Engineer: The target is a DUF2247 family protein from Bacillus.

Target sequence: MLNLKDLKKEDINYNWKTIYIGIEERFFNISVLTDYAIELLEKGEESPLINDLAWDVSEDNIFNLMSEIKKQFFPDFEKDNPEWQREYRKLRYVYLSKVRGNTNDKRELLNKIASFYDSFGYPEDMVSLINYMPQKLFSTQESLLENFNTFLEEERIYLKN

Starting minibinder sequence: VYERWAEIQALYEEVLGIIEAQAEGDEEARRKAEELEQAMRRYERLFRLLIRNGMDLEELERRMQKFERRLERKRERWRERERRRRQ

Backbone model:
């Protein structure tokens, strides 16, 4: 699970859409709503919704709060919108960068990349990174790690544009 | 407001102690203790922010009472869990 510090460490900007999508795509715990609401209050932005998020998020009311966020800020925004995929790739980049930074063992890192693939809907653009998949001729542990480093660099370049 | 702040901190420490007493070999209890600590850090950050910015003290007191009631429910839940474990 990610938190807002993880995004800041990668110099990634975030807004209501980032937070909403990150919870919907299971990158964030619901406590991130409270963290974001407190940041907004610190900047002087206040509303009844922001106060409720800062003080009163629970498993009992999360569905209603997420619905209110969508209704107030992006009522027509759905998963098929290209902006959704851009926010998803932003969060994926931060997540996989954190996994790389926290994993010293090469085999363990490849296993965690494959675990992400399995848990996040088998993203087509990651197939060449997956250690249990048939690969091109002469695939090795080192070649998969090189593909992963290239993948992350390409994602970083994409997200800057 | 400050009097209720002191009561909440005392209650937090009591609840944290009850959970931590059950945390040895128990992943859920260990996780819930960490969650409570993080919730208290957020609460402290909010309290300091809102005092500094001059929030309506009546509203702040109301929000603090709500947080206190949540801690009381958590205390009861974890005391009941401990009692059942001893049976």

Analyst: All structures and binding outcomes here are computational predictions, and none has been measured.

Engineer: Leu46, in the binder's second helix, rests against the target's Ala54 and Trp55. Is Leu46Val predicted to make a better binder?

Analyst: Yes, a far better one, and it becomes the parent sequence. Val46 keeps those contacts and adds target Ile38. Binder Leu50 and Arg52 gain contacts, while Leu60 and Arg70 lose theirs with target Trp55. The shorter side chain probably lets the helix settle more snugly.

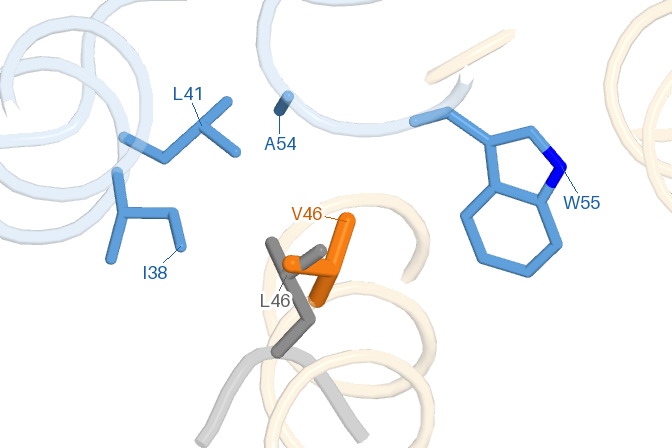
Leu46Val beside target Ile38, Leu41, Ala54 and Trp55, with the old side chain gray, the new one orange and the target blue. Only one of the repeated predictions is pictured each time, with dashes for its possible hydrogen bonds; only those that persist from model to model count as bonds in the text.

Engineer: Binder Tyr43 touches target Trp55 and hydrogen-bonds to its backbone. Does Tyr43Gly strengthen predicted binding?

Analyst: No, it gets much weaker. Glycine hardly reaches that tryptophan, and binder Leu50 and Asn53 lose contacts too. Besides removing the ring, glycine may destabilize the helix.

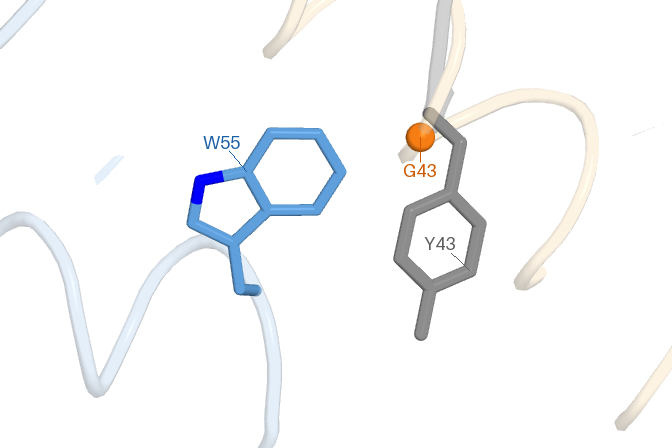
Tyr43Gly beside target Trp55.

Engineer: Binder Val46 sits against target Ile38, Ala54 and Trp55. Would Val46Ile be preferred over the parent sequence?

Analyst: No, neither is predicted to bind better, so valine stays. Isoleucine touches the same residues, suggesting that a slightly larger beta-branched side chain also fits.

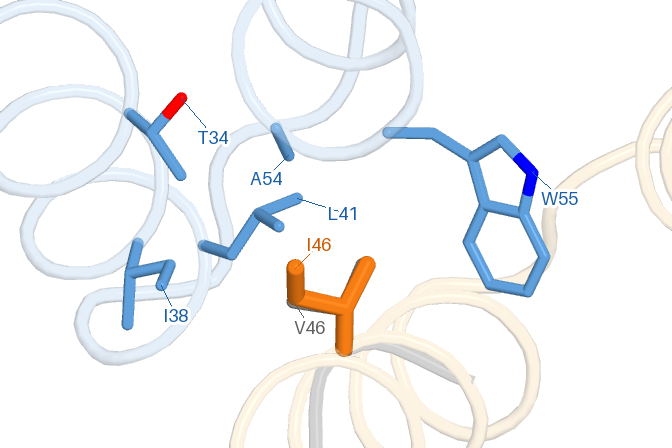
Val46Ile among target Thr34, Ile38, Leu41, Ala54 and Trp55.

Engineer: Asn53, in the binder's second helix, hydrogen-bonds to the target backbone at Leu41 and Glu45 and touches its loop residues Gly44 and Glu46. Does Asn53Gln improve the binder?

Analyst: No, it is predicted to be far worse, with no reliable placement on the target. Glutamine's extra methylene may push the amide past its backbone partners.

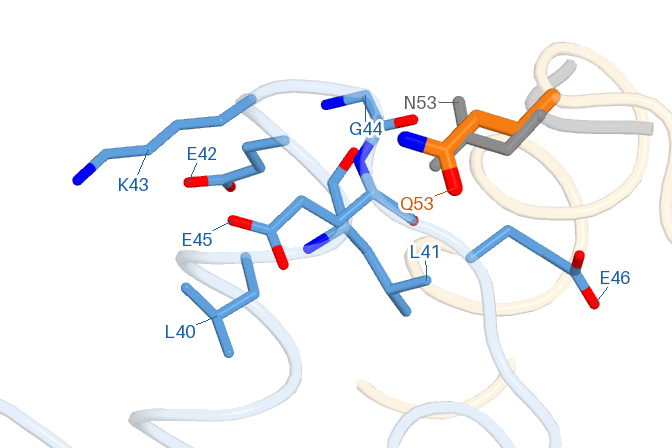
Asn53Gln laid onto the parent's pose, near target Leu41, Gly44, Glu45 and Glu46.

Engineer: Does Val46Phe strengthen binding where the binder's valine meets target Ile38, Ala54 and Trp55?

Analyst: No, computed binding is much weaker, and the pose is uncertain. The ring is probably too bulky for the space between the helices.

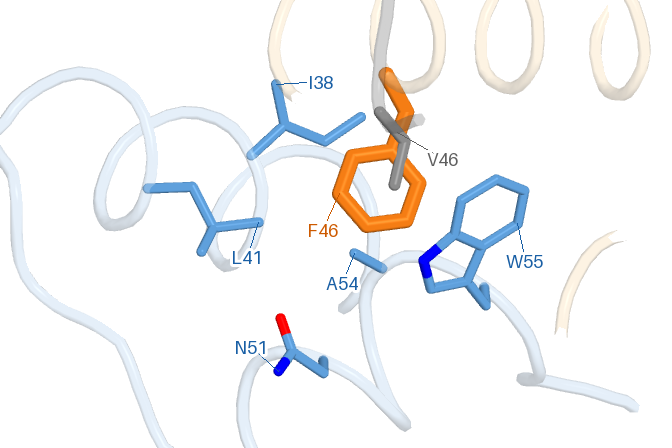
Val46Phe among target Ile38, Leu41, Asn51, Ala54 and Trp55.

Engineer: Would Val46Trp be preferred over the parent sequence at that same hydrophobic patch?

Analyst: No, the parent is expected to bind far better. No dependable pose emerges here either. With valine and isoleucine ahead of leucine and both rings faring poorly, compact shape seems to matter more than hydrophobic area.

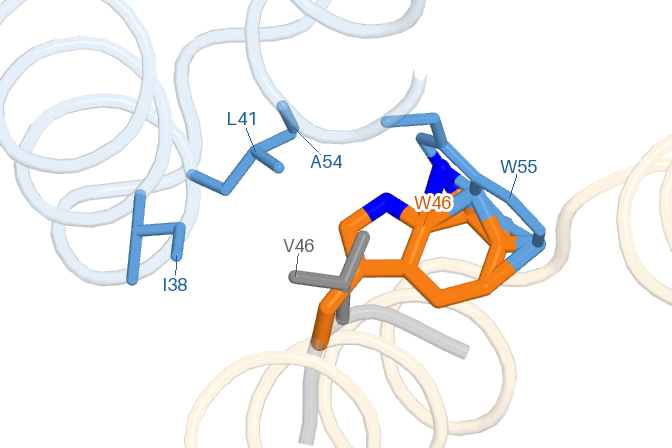
Val46Trp among target Ile38, Leu41, Ala54 and Trp55.

Engineer: Asn53Arg replaces the binder amide that bonds to the backbone of target Leu41 and Glu45. Does it make a better binder?

Analyst: No, a much worse one in the predictions. Arginine bonds to the target backbone at Leu41 and Gly44 and forms a salt bridge with target Glu46. However, binder Tyr43 loses its hydrogen bond, and Leu50 leaves target Leu41 and Asn51. Accommodating the long side chain may shift the helix at a cost the new contacts cannot repay.

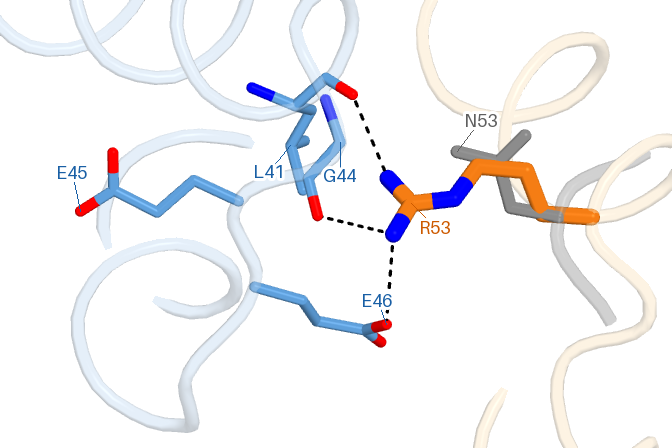
Asn53Arg near target Leu41, Gly44, Glu45 and Glu46, with the parent laid onto the variant's pose.

Engineer: Arg70, in the binder's third helix, forms a salt bridge with target Asp56. Does Arg70Lys strengthen binding?

Analyst: No, modelled binding stays about the same, and arginine is kept. Lysine only grazes the aspartate, while binder Leu60 regains contact with target Trp55. Either that compensates, or the bridge contributes little here.

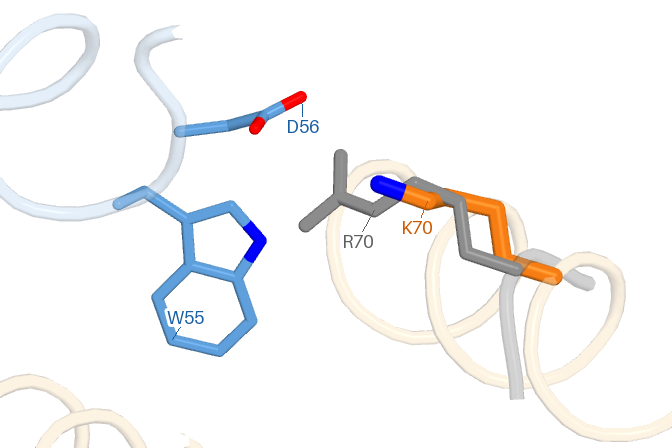
Arg70Lys beside target Trp55 and Asp56.

Engineer: Would Asn53Ile be preferred where the binder's asparagine meets target Leu41 and the following loop?

Analyst: No, the parent sequence is predicted to bind far better, and the variant cannot be placed with confidence. Isoleucine's side chain cannot hydrogen-bond to the backbone, so this site likely needs polarity as well as the proper length.

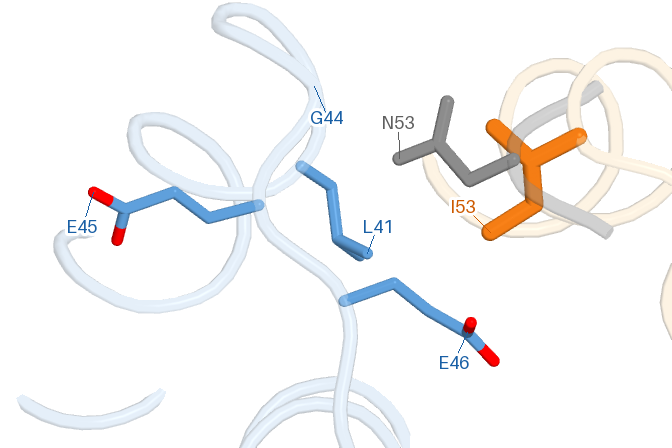
Asn53Ile near target Leu41, Gly44, Glu45 and Glu46.

Engineer: This round pairs Asn53Arg, beside that loop, with Arg63Gln in the third helix. Binder Arg63 touches target Asn51 and Trp55 and forms a salt bridge with Asp52. Does the pair improve the binder?

Analyst: No, it is predicted to be much worse, without a trustworthy pose. Asn53Arg already does poorly alone. Losing the salt bridge may add to the damage, but the effect of Arg63Gln is not isolated.

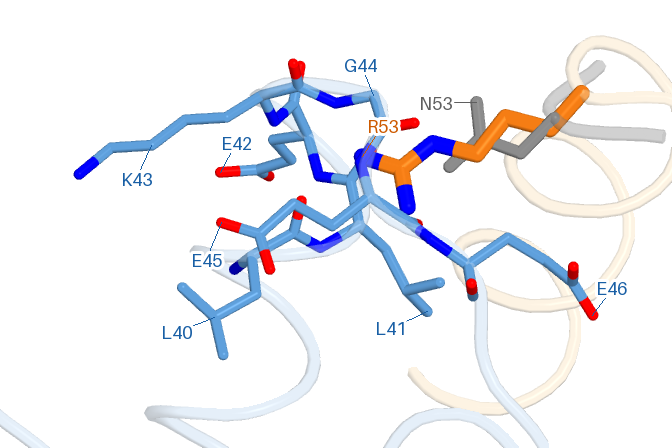
Asn53Arg near target Leu41, Gly44, Glu45 and Glu46, with the variant laid onto the parent's pose.

Engineer: Arg48, in the binder's second helix, has no consistent contact with the target. Does Arg48Glu strengthen binding?

Analyst: No, predicted binding is about the same, so the parent sequence stays. Glutamate finds no lasting partner either, which probably explains why reversing the charge matters so little.

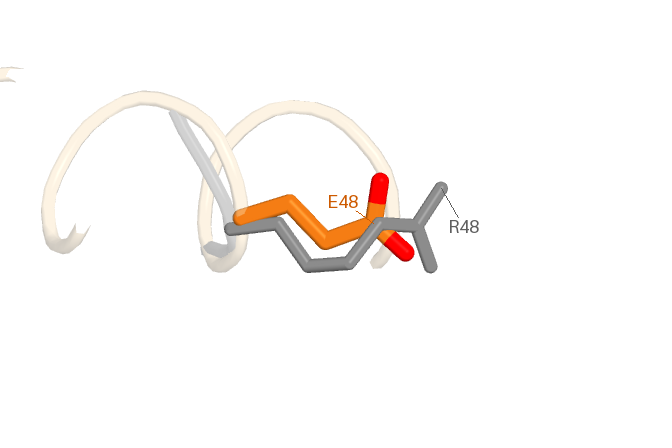
Arg48Glu, with no target residue close enough to draw.

Engineer: Binder Tyr43 touches and hydrogen-bonds to target Trp55, while binder Leu50 lies against target Leu41, Asn51 and Trp55. Would Tyr43Ala with Leu50Gln be preferred?

Analyst: Yes, it is predicted to bind far better and becomes the parent sequence. Ala43 scarcely reaches the target, but Gln50 still touches target Leu41 and now hydrogen-bonds to Asn51 and Trp55. Binder Leu60, Arg63 and Arg70 gain contacts at target Trp55 or Asp56, while binder Asn53 loses its loop contacts. Glutamine plausibly satisfies polar groups that leucine could only cover, and alanine supports a helix better than glycine does. Neither substitution appears alone, so the credit belongs to the pair.

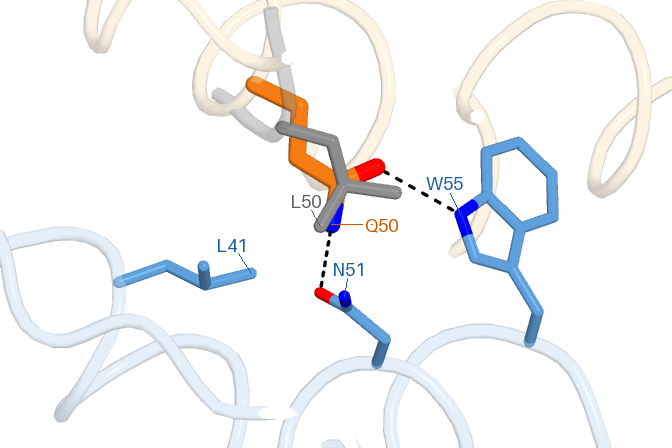
Leu50Gln beside target Leu41, Asn51 and Trp55.

Engineer: Met64, in the binder's third helix, leans on target Trp55. Does Met64Val make a better binder?

Analyst: No, the prediction is essentially unchanged, and methionine stays. Valine touches the same tryptophan, so either hydrophobic side chain appears sufficient.

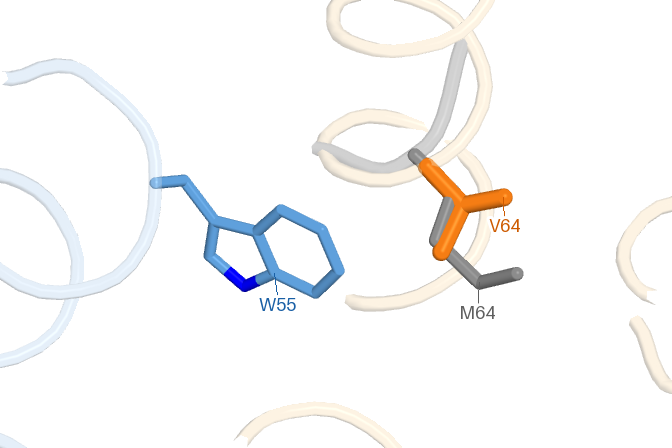
Met64Val beside target Trp55.

Engineer: Binder Leu49 rests on target Leu41 and Glu42. Binder Arg70 now bonds to the backbone of target Trp55 as well as pairing with Asp56. Do Leu49Arg and Arg70Lys together strengthen binding?

Analyst: No, computed binding gets weaker. Arg49 keeps leucine's contacts and adds a salt bridge to target Glu42, but binder Arg52 loses its bond to that residue's backbone. Lys70 keeps the salt bridge and loses the backbone bond. Those hydrogen bonds may outweigh the new charge pair. Arg70Lys is neutral alone only in a different parent, so the blame cannot be assigned to either substitution.

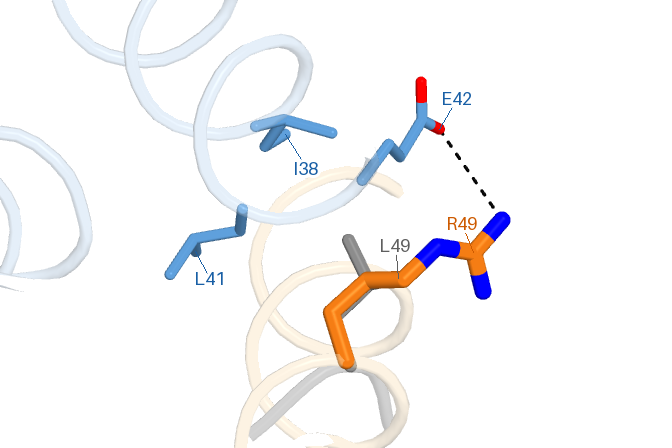
Leu49Arg beside target Ile38, Leu41 and Glu42.

Engineer: Binder Arg63 touches target Asn51 and Trp55 and forms salt bridges with Asp52 and Asp56. Binder Lys66 also pairs with target Asp56. Would Arg63Trp with Lys66Tyr be preferred?

Analyst: No, the parent sequence is expected to bind better. Trp63 lies against target Asn51, Asp52 and Trp55, but Tyr66 makes no stable contact, and binder Leu60 slips off target Trp55. Neutral rings probably cannot replace positive charges facing this acidic patch, though the two effects are not separated.

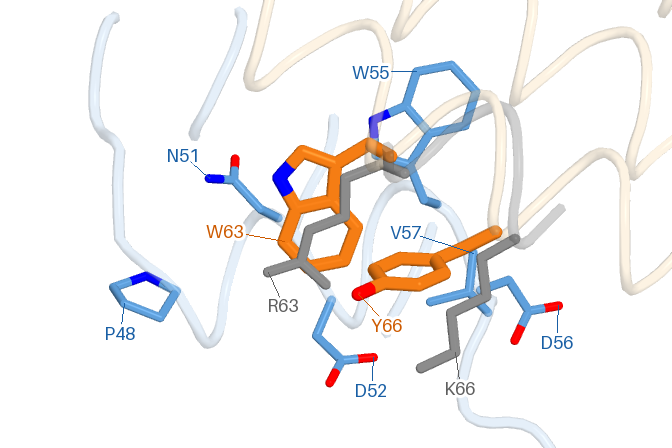
Arg63Trp and Lys66Tyr near target Asn51, Asp52, Trp55 and Asp56.

Engineer: Which design ranks best overall?

Analyst: The one carrying Tyr43Ala, Leu46Val and Leu50Gln. It is predicted to bind far better than the starting design, with a confidently modelled interface.

Its sequence is: VYERWAEIQALYEEVLGIIEAQAEGDEEARRKAEELEQAMRRAERVFRLQIRNGMDLEELERRMQKFERRLERKRERWRERERRRRQ

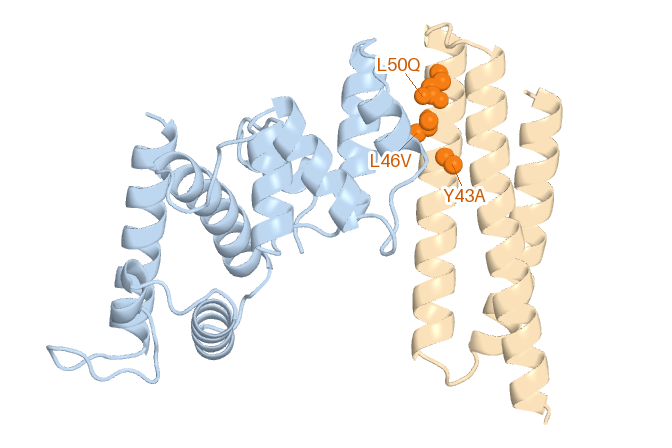
The final complex, with the target pale blue, the binder pale orange and side chains that differ from the start as orange spheres.

Engineer: What does this target want from a binder?

Analyst: The predictions favor a compact, beta-branched valine or isoleucine at binder position 46, facing the target's hydrophobic patch of Ile38, Leu41, Ala54 and Trp55. Binder Leu49 covers target Leu41, while binder Leu60, Met64 and Phe67 gather around target Trp55, with valine tolerated at 64.

Beside that core, they favor well-fitted hydrogen bonds: binder Asn53 to the target backbone at Leu41, and binder Gln50, in combination with Ala43, to target Asn51 and Trp55. Positive side chains meet the acidic rim, with binder Arg42 and Arg45 facing target Asp35 and Glu42, and binder Arg63, Lys66 and Arg70 facing the target's Asp52 and Asp56 patch.

In the binder, the predictions disfavor leucine or large rings at 46, glycine at 43, and glutamine, arginine or isoleucine at 53. They also count against pairing Leu49Arg with Arg70Lys, and against trading the charges at both 63 and 66 for aromatic rings.